Minibinder designs against a Streptomyces acyl carrier protein

Target sequence: MADAAASPLTPETVLAAVAESMNAEASAEFRLDTPIVVDSFALVWLQHLLEEKHDLVIDPQYADLQNFSTPQAIYDYIRAHHPDRTGTEAEPAPAAPREEFRATAH

Starting binder: GYTPEEWREIFRSNQREAGWSPESERRVAALGPRARARVIDLLIKYVAEMRRFVRENGLEPPQ

Modelled complex:
């Protein structure tokens, strides 16, 4: 392990991982409030990225995917289940109003 | 949460994506053998969990 206190994941860290898992890295319009639909491959690739790049293992149930509606919501899931990895004991920020677009679909 | 129709669309999409799109195949093929085995095992697990979840919640797509 490079550090005893692994670098905390931030919303921006999670945004980058989600974008890569959905093959959306090239979209400048992919933001924390971008509505998304996470399929099984994207979920598994996200898990792979978190394990490889951030030493974090998540174990979401399939039903948790209904809460994976934006990258921010995925960060909130991680914070709720792994608060020691997000570097905060504070309550999660409220979800921002969504902006509709389907960059990952096109 | 998602409506029943949205869950059915997610279920169909997950079947296709877990069923080896060309992009997914390339990404998995580029992994080392250990990481590839883990990704494949997770895909199999989540497809099975997805089918069980859909059945248990009455969300099965029409045939």
């Amino acid at each position: 392990m490079a550090d005893a206190a692994a670098s905390p994941l931030t919303p921006e860290t999670v945004l980058a991982a989600v974008a890569e898992s959905m093959n959306a890295e090239a979209s400048a319009e992919f933001r924390l409030d971008t509505p998304i639909v996470v399929d099984s491959f994207a979920l598994v690739w996200l898990q792979h990225l978190l394990e490889e790049k951030h030493d974090l293992v998540i174990d979401p149930q399939y039903a948790d995917l209904q809460n994976f509606s934006t990258p921010q919501a995925i960060y909130d899931y991680i914070r709720a289940h792994h608060p020691d990895r997000t570097g905060t004991e504070a309550e999660p920020a409220p979800a921002a109003p969504r902006e509709e677009f389907r960059a990952t679909a096109h | 949460g998602y409506t029943p129709e949205e869950w059915r669309e997610i279920f169909r999409s997950n079947q296709r994506e877990a069923g080896w799109s060309p992009e997914s195949e390339r990404r998995v093929a580029a992994l080392g053998p250990r990481a590839r085995a883990r990704v494949i095992d997770l895909l199999i697990k989540y497809v099975a969990e997805m089918r069980r979840f859909v059945r248990e919640n009455g969300l099965e797509p029409p045939q």

All structures and binding effects here are computed estimates that experiments would have to confirm.

Design 1. N14D/R27L changes binder N14 (helix 1), which touches target D39 and hydrogen-bonds to the S40 backbone, and binder R27 (helix 2), which bonds to target E20's backbone and rests on W45. In this variant, the predicted hold on the target is weaker. No reliable binding pose emerges. Aspartate may repel target D39, and leucine cannot supply arginine's hydrogen bond.

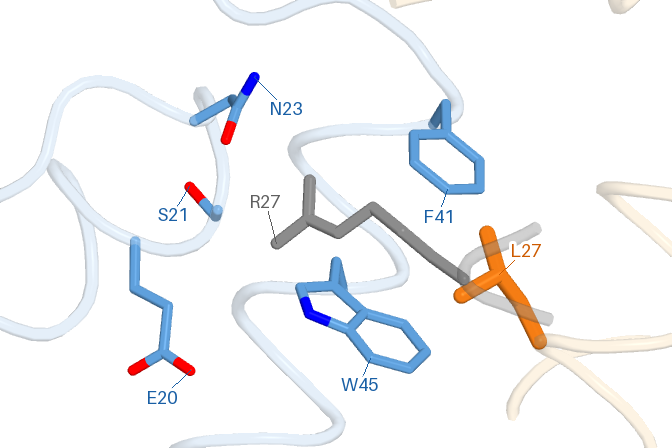
R27L near target E20, F41 and W45, with the old side chain gray, the new one orange and target residues blue. Here and below, any dashes link polar atoms that lie close in one sampled model; the text follows the consensus of the predictions, so the two can differ.

Design 2. Y46L/E49Q alters helix 3 of the starting binder. Y46 contacts target L43 and V44 and hydrogen-bonds to Q47 and the P60 backbone, while E49 only grazes target Y62. The pair leaves the modelled hold tighter and is carried forward. L46 nestles against target S40, L43 and Y62, and Q49 meets Q61 and bonds to the Y62 backbone. Leucine may fit this patch better, and glutamine sheds a negative charge facing an acidic target.

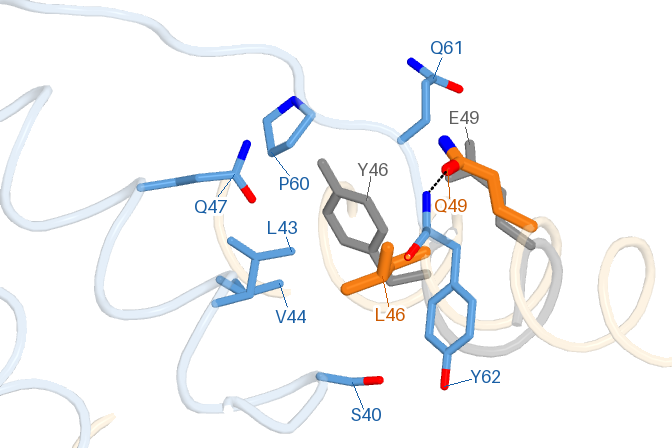
Y46L/E49Q with target S40, L43, Q61 and Y62.

Design 3. S13A/M50R replaces binder S13 (helix 1), which has no lasting target contact, and M50 (helix 3), which lies against target Y62. This pair is expected to strengthen the complex greatly, and it becomes the best design so far. A13 makes no steady contact, and R50 still meets Y62. Binder F11 now reaches target F41 and binder Q49 bonds to Q61, while binder Y2 and W7 lose contacts. Alanine may stabilize its helix and arginine may complement the target's charge, but their contributions cannot be separated.

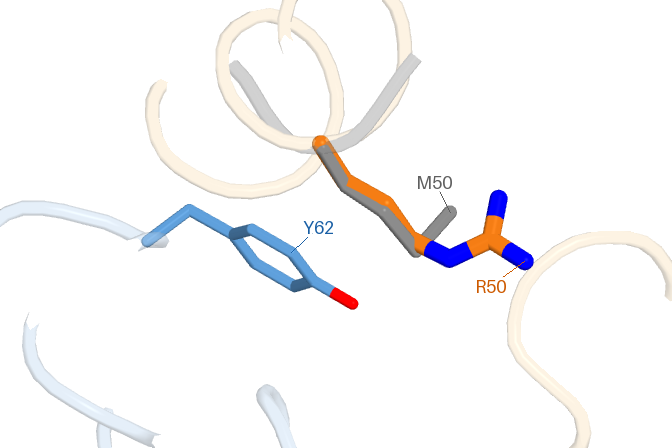
M50R beside target Y62.

Design 4. R27I/Q49L changes two hydrogen-bonding binder residues. R27 now bonds to the backbones of target E20 and S21 and rests on F41 and W45, while Q49 bonds to target Q61 and the Y62 backbone. My read is a probable large loss in affinity against design 3. The model finds no dependable pose, perhaps because neither hydrocarbon side chain can form those bonds.

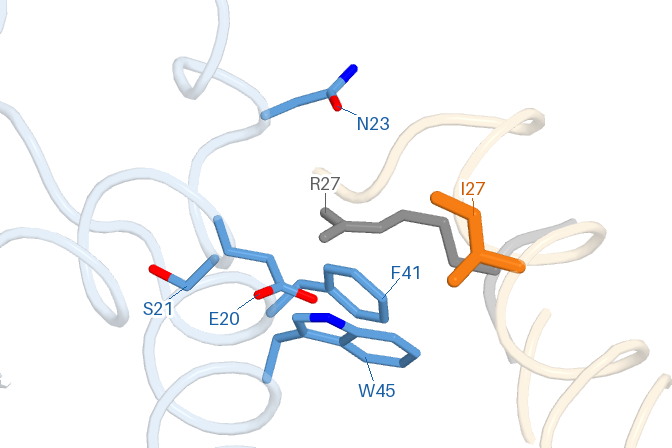
R27I, overlaid on the earlier pose, near target E20, S21 and W45.

Design 5. E23L/K45A removes binder E23 (helix 2), hydrogen-bonded to target N23, and K45 (helix 3), salt-bridged to target D59. Predicted binding deteriorates sharply. Neither new residue holds a contact, and binder Q49 loses its bond to target Q61. These polar links likely help secure the interface.

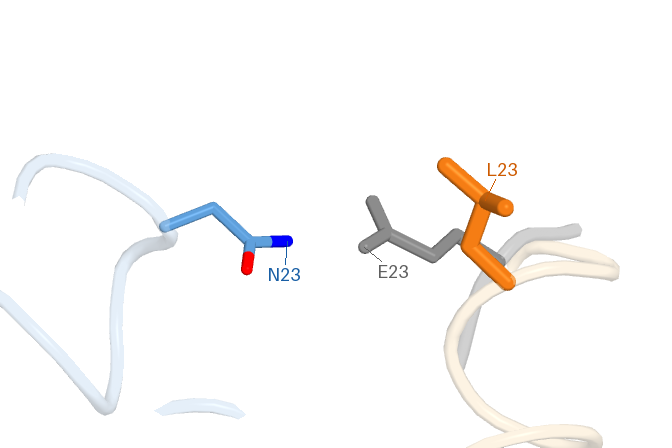
E23L beside target N23.

Design 6. R27A/V39A shortens binder R27, which spans target E20, S21, F41 and W45, and V39 (helix 3), which sits against target V44 and H48. The computed hold is much weaker. The binder's placement becomes uncertain, plausibly because two alanines leave gaps and forfeit arginine's hydrogen bonds.

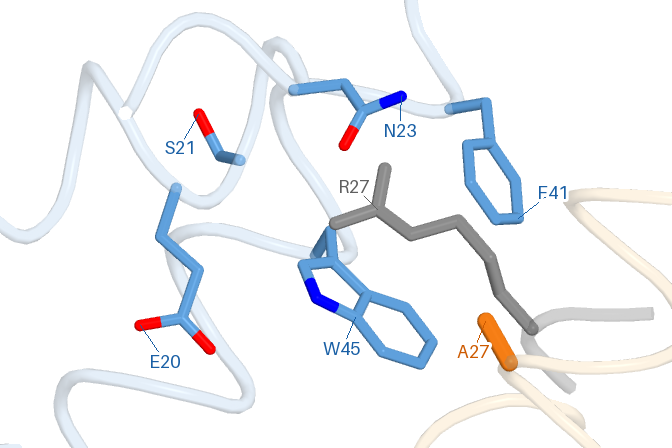
R27A, overlaid on the earlier pose, near target E20, F41 and W45.

Design 7. R27V/L31T changes binder R27 and loop residue L31, which share target W45; L31 also touches target H48. The pair leaves the predicted hold far looser than in the best design so far. No trustworthy pose results. Both shorter side chains probably cover the tryptophan poorly.

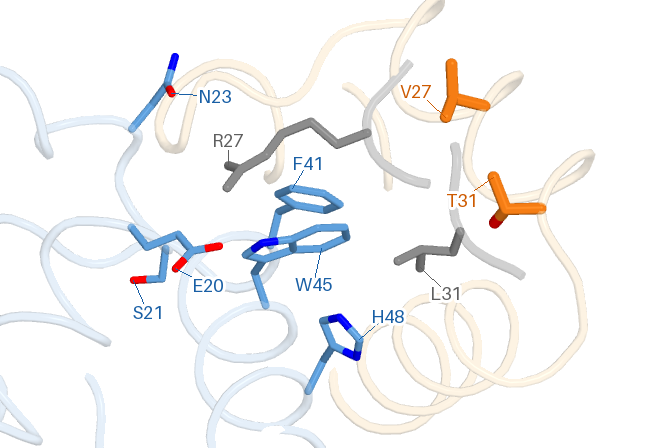
R27V/L31T, overlaid on the earlier pose, near target W45 and H48.

Design 8. L46V/R50M replaces binder L46, set against target S40, L43 and Y62, and R50, also against Y62. This is expected to weaken the complex substantially. M50 retains Y62, but V46 trades it for target V44, and binder Q49 and L31 lose target Q61 and H48, respectively. Valine's shorter reach or the lost positive charge could be responsible.

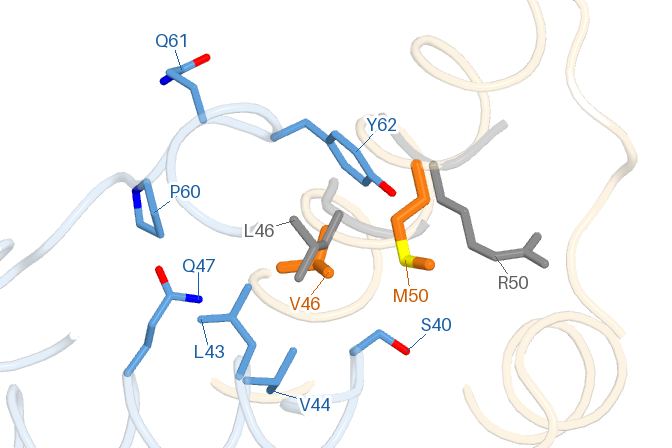
L46V/R50M with target S40, L43, V44 and Y62.

Design 9. E23D/V54L changes binder E23, the partner of target N23, and V54 (helix 3), which has no steady target contact. My read is a probable loss in affinity. D23 hardly reaches N23, and L54 gains no contact. Aspartate keeps the charge but seems too short for the hydrogen bond.

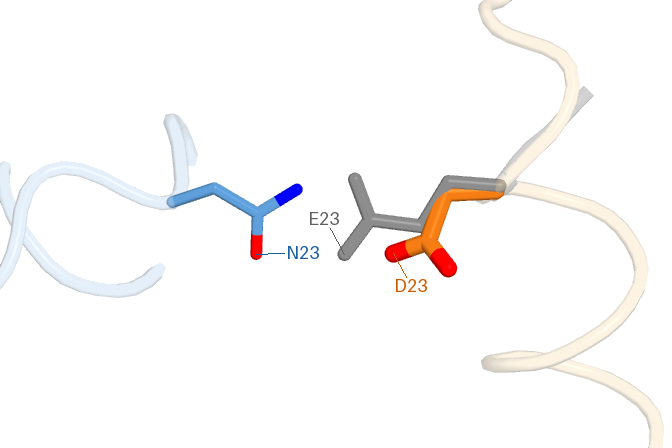
E23D beside target N23.

Design 10. R27F/L46I replaces binder R27, with its backbone bonds and contacts to target F41 and W45, and L46, which touches target S40, L43 and Y62. Modelled binding deteriorates greatly. F27 keeps only W45, and I46 loses Y62. Binder F11 and V28 also leave target F41, and new contacts elsewhere apparently cannot compensate.

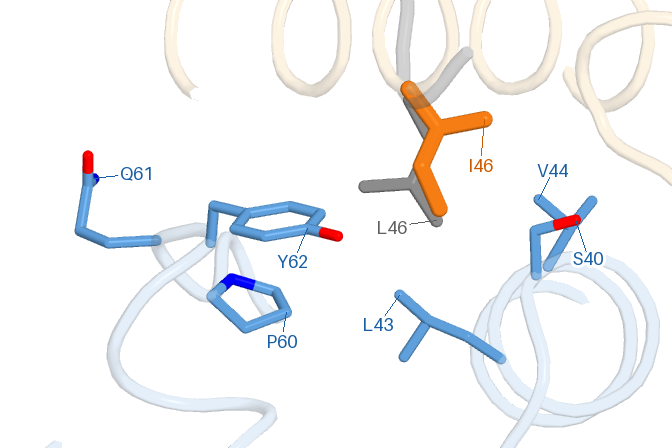
L46I with target S40, L43 and Y62.

Design 11. F11T/F53Y alters binder F11 (helix 1), against target F41, and F53 (helix 3), against target Y62 and A63. The predicted hold is much weaker. Y53 keeps both contacts and adds a bond to target Q66, but T11 disengages, and binder Q49 exchanges target Q61 and Y62 for the P60 backbone. Those losses may outweigh the added bond.

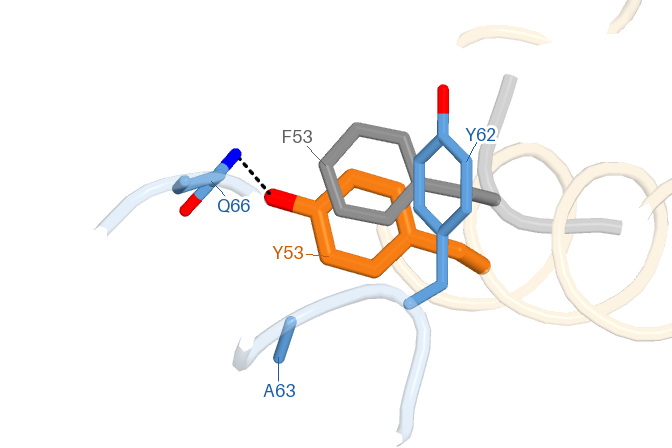
F53Y with target Y62, A63 and Q66.

Design 12. R27Y/A35Q changes binder R27, at target E20, S21, F41 and W45, and A35 (helix 3), which just brushes target H48. The pair leaves the computed hold far looser. Y27 retains only F41. Q35 meets H48 and bonds to target E52, which also pairs with binder R34, yet these additions seem not to offset arginine's departure.

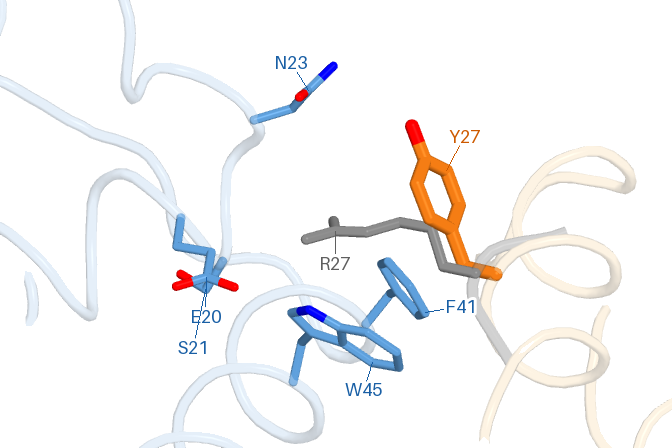
R27Y near target E20, S21, F41 and W45.

Design 13. R38K/K45F replaces the helix 3 binder residues that form salt bridges with target E51 and D59, respectively. This is expected to weaken the complex greatly. K38 preserves its bridge, whereas F45 scarcely touches D59. The missing charge at 45 is the likelier cause, consistent with design 5.

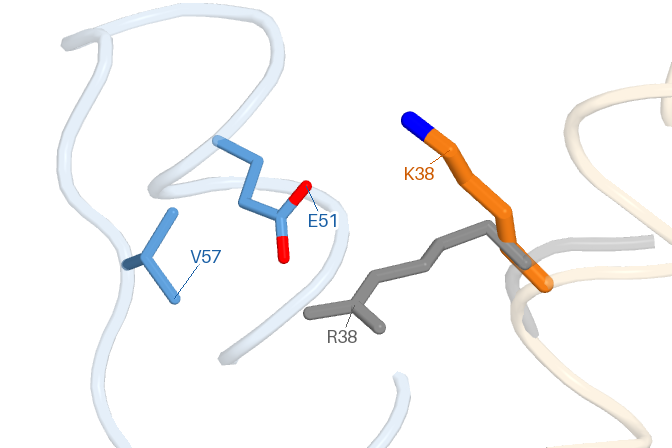
R38K near target E51 and V57.

Design 14. E23K/L42F changes binder E23, bonded to target N23, and L42 (helix 3), against target V44 and Q47. My read is a probable steep loss in affinity. K23 finds no stable partner. F42 keeps leucine's contacts, but binder L46 loses target Y62, so the ring's bulk may compound the missing hydrogen bond.

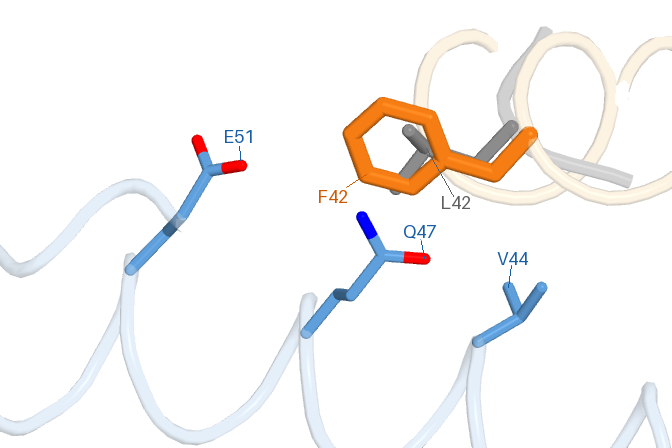
L42F with target V44, Q47 and E51.

Design 15. S24L/L43D changes binder S24 (helix 2), against target F41, and binder L43 (helix 3), against target F41 and V44. Predicted binding deteriorates severely. No convincing pose is found. Aspartate would bury a charge on a hydrophobic patch, and leucine may crowd the space serine occupied.

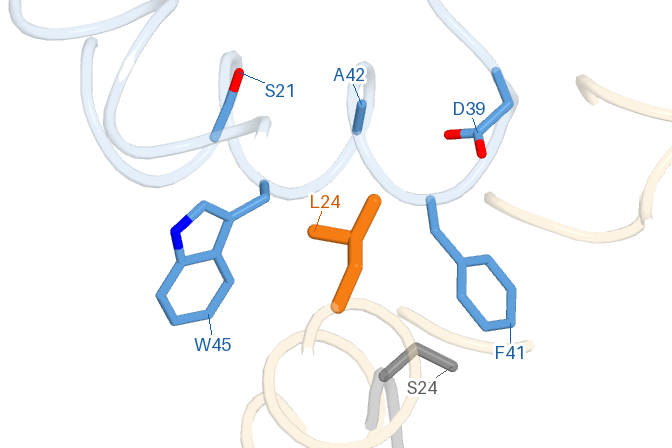
S24L near target S21, F41 and W45.

Design 16. L31P/F53S replaces binder L31, on target W45 and H48, and F53, on target Y62 and A63. The modelled hold is far weaker. The binder has no well-defined placement. Both aromatic sites likely lose cover, and proline may distort the loop.

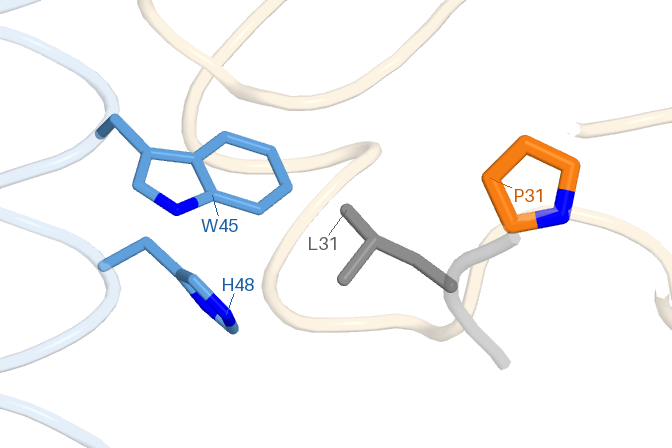
L31P, overlaid on the earlier pose, near target W45 and H48.

Design 17. L31I/L43F keeps hydrophobic side chains at binder L31, on target W45 and H48, and binder L43, on target F41 and V44. The pair leaves the predicted hold much looser. I31 loses H48, F43 swaps F41 for target S40, and binder F11 and Q49 shed contacts. Shape appears to matter as well as hydrophobicity.

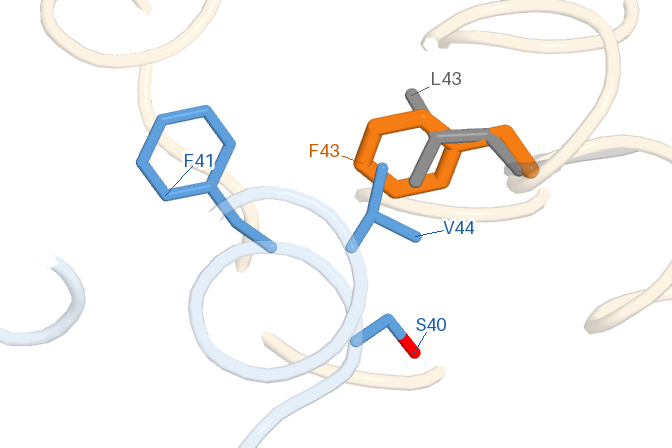
L43F with target S40, F41 and V44.

Design 18. R27Q/L46T changes binder R27, at target E20, S21, F41 and W45, and L46, at target S40, L43 and Y62. This is expected to weaken the complex considerably. No reliable pose remains. Glutamine lacks arginine's reach and charge, and threonine probably underfills leucine's site.

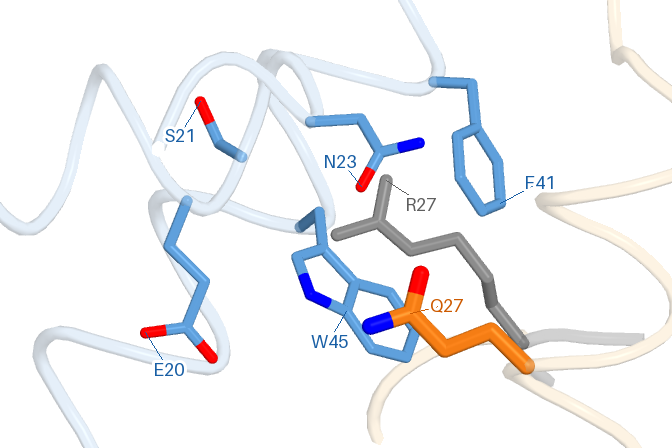
R27Q, overlaid on the earlier pose, near target E20, S21 and W45.

The best overall is design 3, carrying S13A/Y46L/E49Q/M50R, with a confidently modelled interface and predicted binding far better than at the start.

Final binder: GYTPEEWREIFRANQREAGWSPESERRVAALGPRARARVIDLLIKLVAQRRRFVRENGLEPPQ

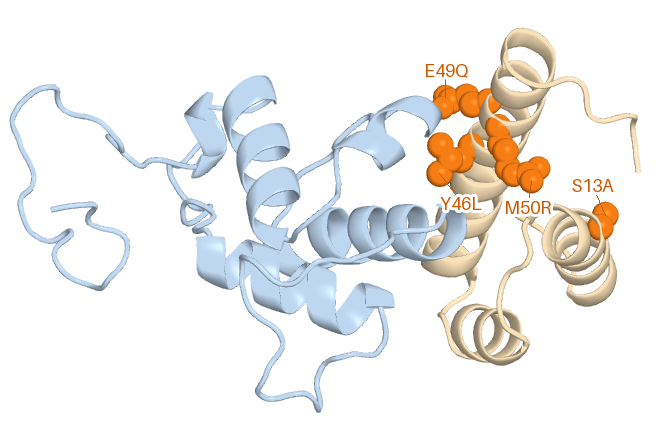
The final complex, with the target pale blue, the binder pale orange and side chains changed from the start as orange spheres.

The predictions favor close-fitting hydrophobic cover of this target. Binder F11, W20, V28 and L43, with the small S24, surround target F41. Binder L31 covers target W45 and H48, binder V39 and L42 meet target V44, and binder L46, R50 and F53 gather at target Y62.

They also favor long polar side chains around that core: binder R27 for the backbones of target E20 and S21, E23 for target N23, Q49 for target Q61 and Y62, and positive charges at binder 38 and 45 for target E51 and D59.

Every variant replacing binder R27 fares worse, although each carries a second replacement, so all single-position preferences remain inferences. The models argue against shortening polar links, removing the charge facing target D59, putting charge against target F41, and exchanging the binder's interface leucines for smaller, β-branched or bulkier residues.